Client: The site centres on a lysine, on a strand of a CinA family protein from Oscillospiraceae. The target sequence is MIIAKCDKVVTKKLDIVTDCVVKYLCEHGITVSTAESCTGGILSSAITSVAGASGIFELGMCCYSERVKESVLGVDEEIISQYGVYSSQTAMAMASGIRKLSNADIGVGITGIAGPHDDSVSGKRAGTVYISVCSEDKEITRELRLYESLAEVTRENVRVESAVSALRMVAELVGLEIKEVI

The starting minibinder, 65 residues long, is NNKPKFILLNETENYRLFEVEELGTTYYQIGDKNDPGSTIRIPLEGMSAEQKKARFLEVVAEYEQ

Consultant: That is the target's Lys138, and the binder's fourth strand pairs with the strand carrying it. Every structure and binding outcome here is computed, not measured.

Client: The first trial puts alanine in place of the binder's Val59, a helix residue grazing Lys138. Is predicted binding preserved, improved or reduced?

Consultant: Greatly reduced, with no reliable pose. So light a contact hardly explains that; valine may support the binder's own fold.

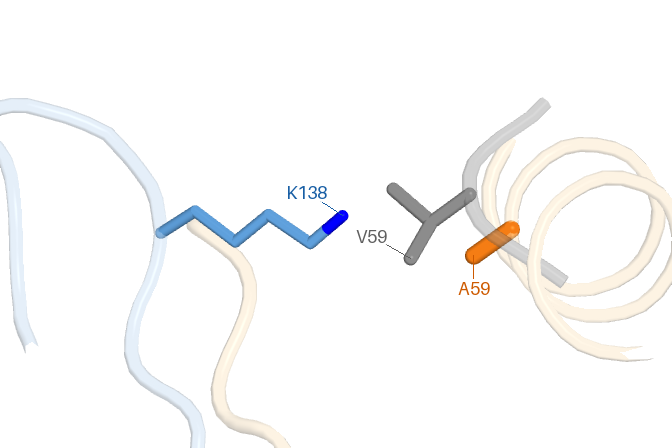
Alanine in place of Val59 near target Lys138, with the old side chain gray, the new orange and target residues blue. These views use one predicted model apiece and draw its polar contacts as dashes; the discussion ignores those that don't recur across predictions.

Client: Should leucine in place of Glu62, which forms a salt bridge with target Lys138, bind worse than the running best?

Consultant: Yes, far worse in the prediction, and the pose is uncertain. Leucine cannot pair with lysine's charge, which probably explains it.

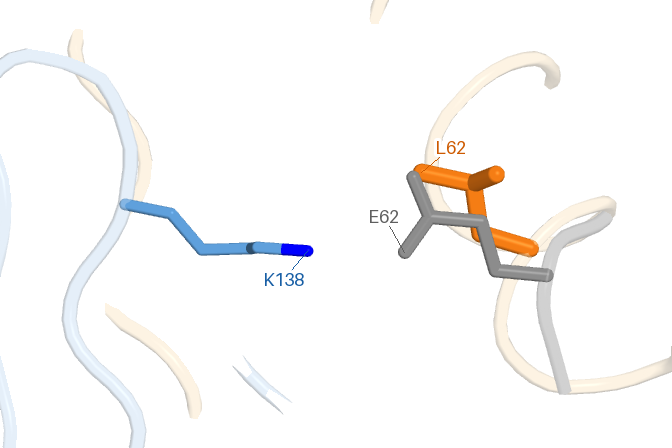
Leucine in place of Glu62, overlaid on the earlier pose by target Lys138.

Client: Glu22 hydrogen-bonds to and rests against target Tyr83, while Ile40 leans on target Lys138. How do leucine in place of Glu22 and tyrosine in place of Ile40 affect the favourability of binding?

Consultant: It is predicted to fall sharply, leaving no dependable pose. Leucine forfeits the hydrogen bond and tyrosine may crowd the interface; either could be responsible.

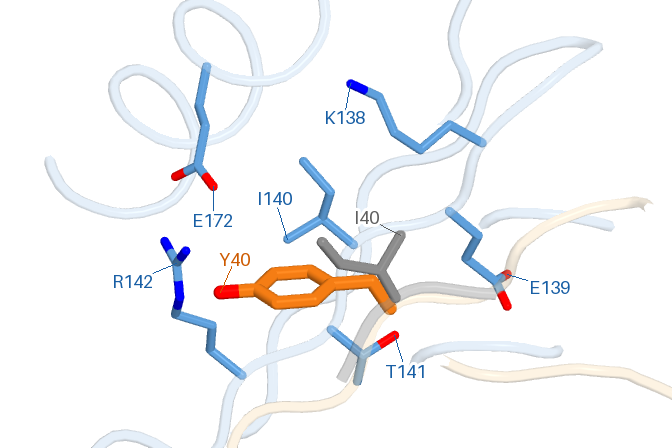
Tyrosine in place of Ile40, overlaid on the earlier pose near target Lys138, Ile140 and Glu172.

Client: Ser38 touches and hydrogen-bonds to target Arg142. Does aspartate in place of Ser38 weaken binding?

Consultant: Yes, severely, the model predicts, and no clear pose emerges. Despite the arginine, a charge may be costly beside the target's hydrophobic Ile140.

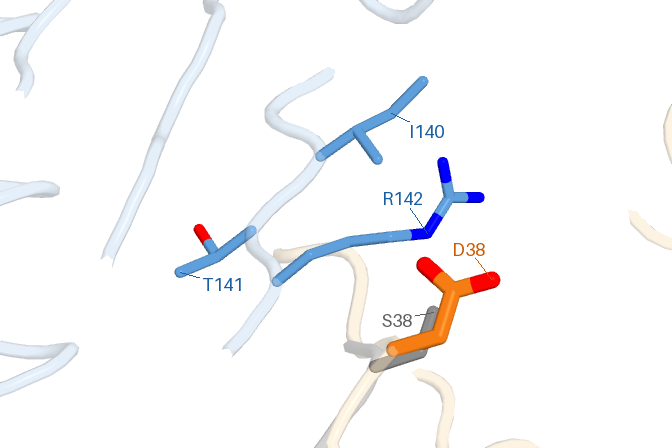
Aspartate in place of Ser38, overlaid on the earlier pose by target Ile140 and Arg142.

Client: Thr39 pairs backbones with target Thr141. How does valine in place of Thr39 stack up against the running best?

Consultant: Behind it in predicted binding, without a trustworthy pose. Valine keeps the backbone and roughly the shape, so the missing hydroxyl may matter.

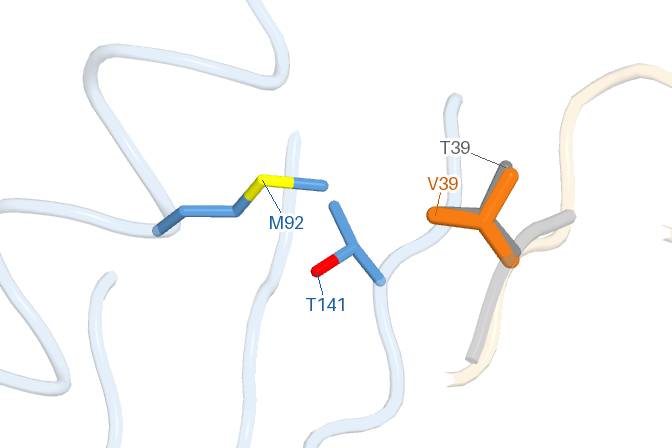
Valine in place of Thr39, near target Met92 and Thr141.

Client: Lys3 has no lasting target contact. With glutamate in place of Lys3, is binding preserved, improved or reduced?

Consultant: Improved, as predicted binding goes, so this becomes the running best. Glu3 only brushes target Gln82, too little to explain the gain.

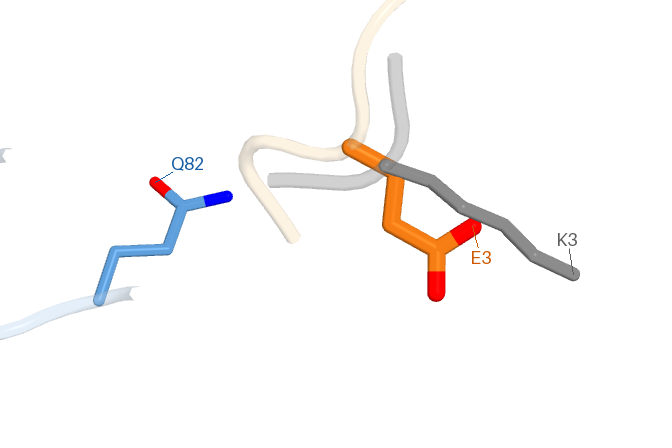
Glutamate in place of Lys3, near target Gln82.

Client: Tyr63 lies against target Glu172 and hydrogen-bonds to it. Should glutamate in place of Tyr63 bind worse?

Consultant: No, about the same is expected, and the mutation is not kept. Glu63 brings a like charge near Glu172, perhaps tolerated because this end of the helix can adjust.

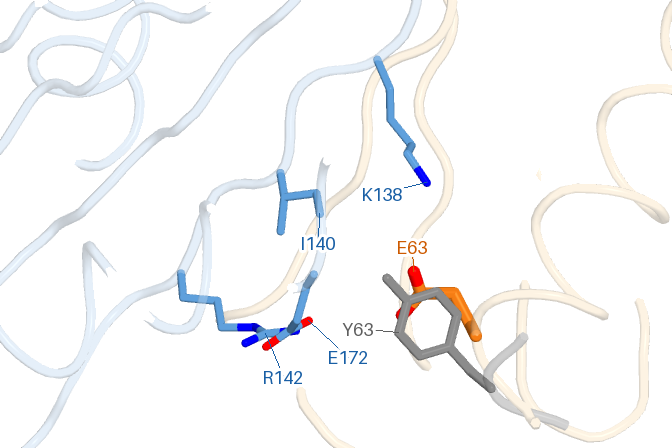
Glutamate in place of Tyr63, near target Lys138, Arg142 and Glu172.

Client: Gln29, on the third strand, skims target Met92. What does glutamate in place of Gln29 do to the favourability of binding?

Consultant: The computed favourability goes down. The faint contact remains, so the added charge may be unwelcome near methionine.

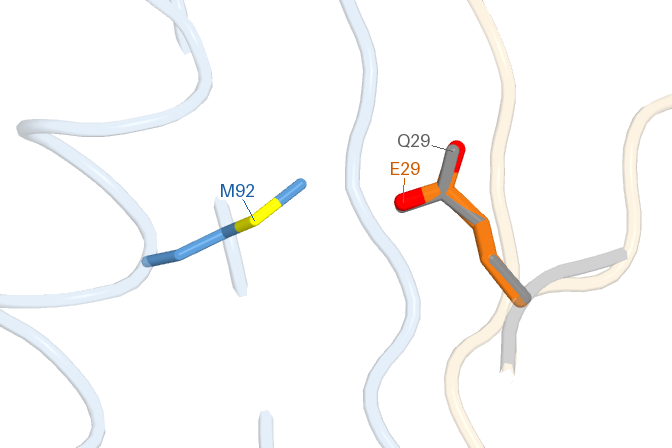
Glutamate in place of Gln29, near target Met92.

Client: Does serine in place of Thr39, the backbone partner of target Thr141, weaken binding?

Consultant: No, predicted binding looks unaffected, and the running best stands. The pairing persists. Given the valine result, the hydroxyl seems more useful than the methyl.

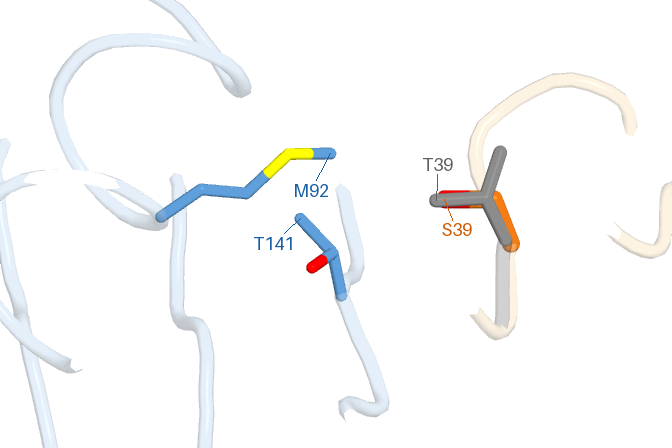
Serine in place of Thr39, near target Met92 and Thr141.

Client: Ser38 hydrogen-bonds to target Arg142, and Tyr63 to target Glu172. How does phenylalanine in place of Ser38, with glutamate in place of Tyr63, compare with the running best?

Consultant: It is modelled ahead, and both carry forward. Phe38 lies against target Ile140 and Arg142, while Glu63 again neighbours Glu172. Glu63 alone was neutral, so the ring probably earns the gain by covering isoleucine and arginine's long side chain.

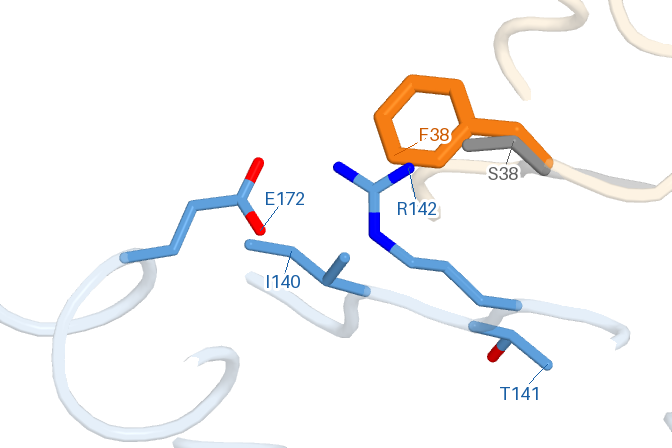
Phenylalanine in place of Ser38, near target Ile140, Arg142 and Glu172.

Client: Arg41 pairs backbones with target Glu139 and touches Met92; Ile42 and Glu62 meet target Lys138. With proline in place of Arg41, methionine in place of Ile42 and proline in place of Glu62, is binding preserved, improved or reduced?

Consultant: Heavily reduced in the model, with no settled pose. Proline lacks the backbone hydrogen that strands and helices use, and the salt bridge cannot form, but the mutations' shares are inseparable.

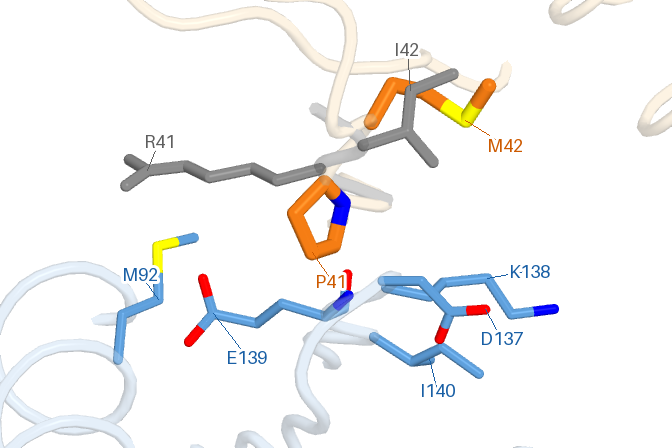
Proline in place of Arg41 and methionine in place of Ile42, overlaid on the earlier pose by target Met92, Lys138 and Glu139.

Client: Should lysine in place of Glu45, a loop residue without stable target contacts, bind worse?

Consultant: No, it is expected to bind better, and is kept. Lys45 makes no stable contact either; distant attraction to this acidic site is one possibility.

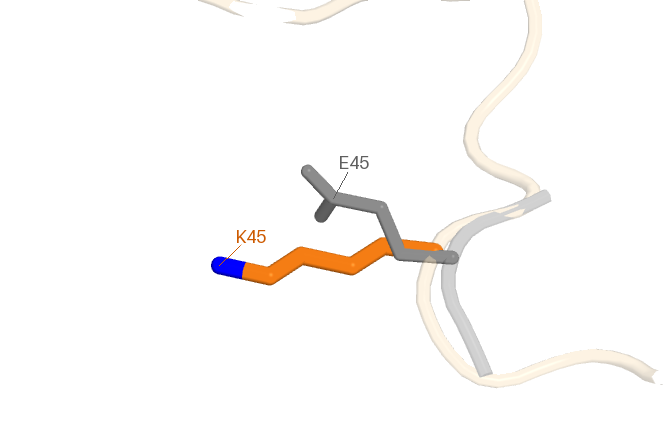
Lysine in place of Glu45, with no target residue close enough to draw.

Client: Ile42 lightly touches target Asp137 and Lys138, and Arg55 grazes Asp137. How does favourability respond to valine in place of Ile42 plus glutamine in place of Arg55?

Consultant: It drops steeply in the prediction. Val42 brushes only Asp137, and Gln55 loses steady contact. Less cover for Lys138 or less positive charge near Asp137 could each contribute.

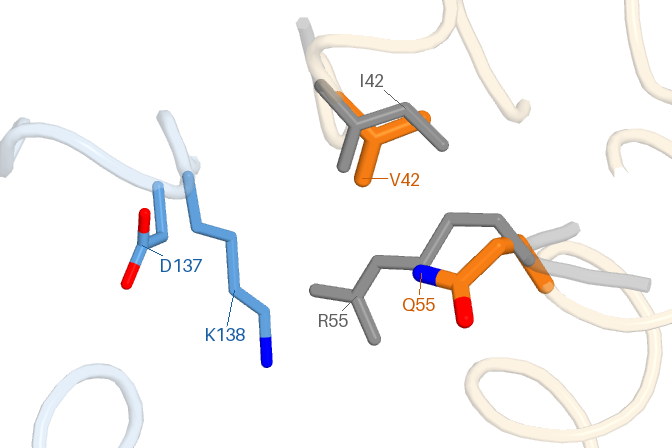
Valine in place of Ile42 and glutamine in place of Arg55, near target Asp137 and Lys138.

Client: Leu23 nestles against target Glu78 and Ile79, and Phe38 against target Ile140 and Arg142. Does phenylalanine in place of Leu23, with valine in place of Phe38, weaken binding?

Consultant: Yes, according to the prediction. Phe23 reaches Glu78, Gln82 and Tyr83 but leaves Ile79, and Val38 keeps only Arg142. The binder's Thr39, Ile40 and Arg55 gain contacts, while its Asn2 loses a backbone hydrogen bond to Gln82. The binder may be shifting, through either mutation.

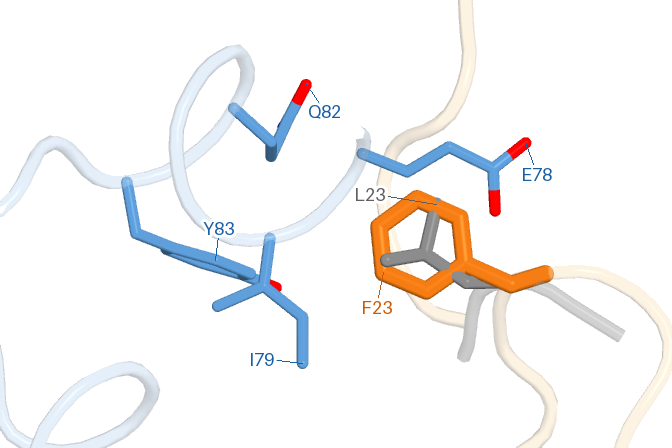
Phenylalanine in place of Leu23, near target Glu78, Ile79, Gln82 and Tyr83.

Client: Glu3 brushes target Gln82, and Glu22 hydrogen-bonds to target Tyr83. Where do arginine in place of Glu3 and arginine in place of Glu22 leave the design against the running best?

Consultant: Far behind in predicted binding, with no credible pose. Both reverse a charge, and Glu22's hydrogen bond is probably lost, but neither is isolated.

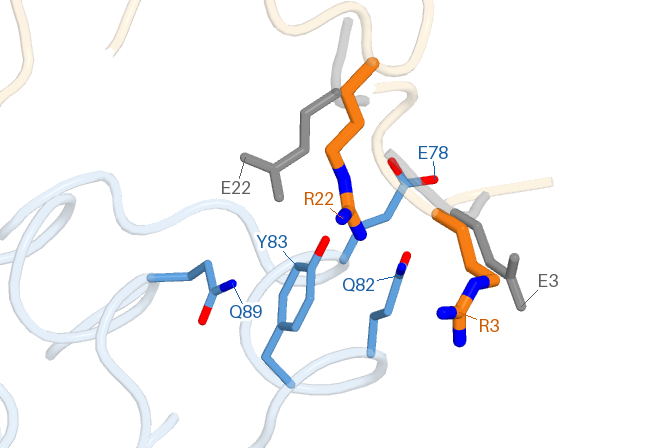
Arginine in place of Glu3 and of Glu22, overlaid on the earlier pose near target Gln82 and Tyr83.

Client: Strand residues Val20 and Thr25 have no persistent target contacts, while Thr39 pairs with target Thr141. With phenylalanine in place of Val20, valine in place of Thr25 and serine in place of Thr39, is binding preserved, improved or reduced?

Consultant: Improved in the model, and all are kept. Ser39 retains the pairing, Phe20 and Val25 still make no steady contact, and the binder's Leu23 now also meets target Asp76. Serine was neutral earlier, so the others may help by firming the binder's sheet.

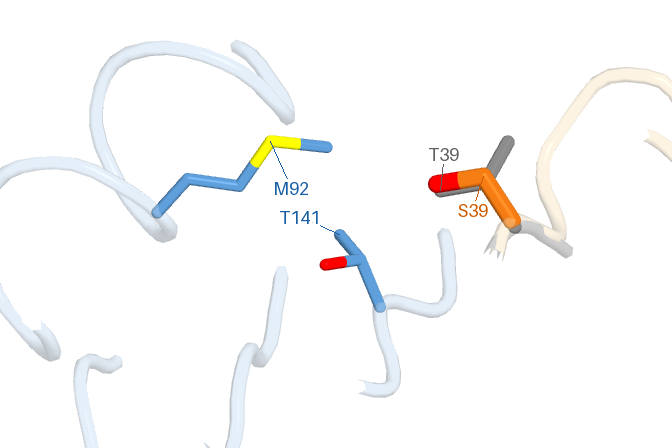
Serine in place of Thr39, near target Met92 and Thr141.

Client: Which design is best overall?

Consultant: That last one, predicted to bind far better than the start, with a confidently modelled interface: NNEPKFILLNETENYRLFEFEELGVTYYQIGDKNDPGFSIRIPLKGMSAEQKKARFLEVVAEEEQ

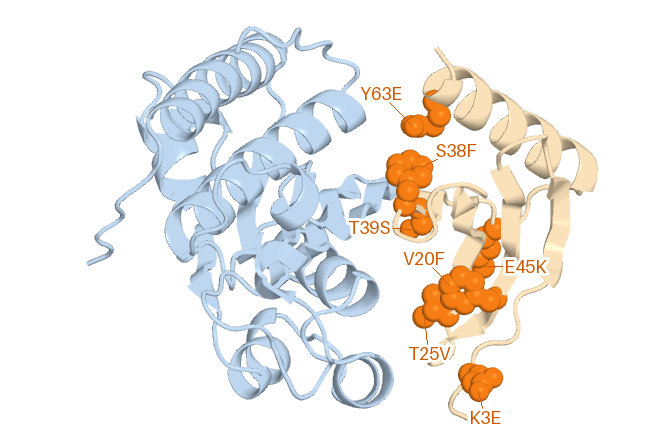
The final complex, with the target pale blue, the binder pale orange and side chains changed from the start as orange spheres.

Client: What does this target want from a binder?

Consultant: The predictions favor backbone pairing of binder Gly37, Ser39 and Arg41 with target Glu143, Thr141 and Glu139. Position 38 suits an aromatic ring over Ile140 and Arg142, and 39 a small hydroxyl side chain. Around target Lys138, they favor Glu62's negative charge, isoleucines at 40 and 42, and Val59. At the target's helix, they favor Glu22 by Tyr83 and Leu23 by Ile79, although these, like the isoleucines, change only alongside other mutations. Peripheral Glu3 and Lys45 help, while position 63 seems tolerant. They disfavor acids at 29 or 38, valine at 39 and, probably, proline in the pairing strand or the helix.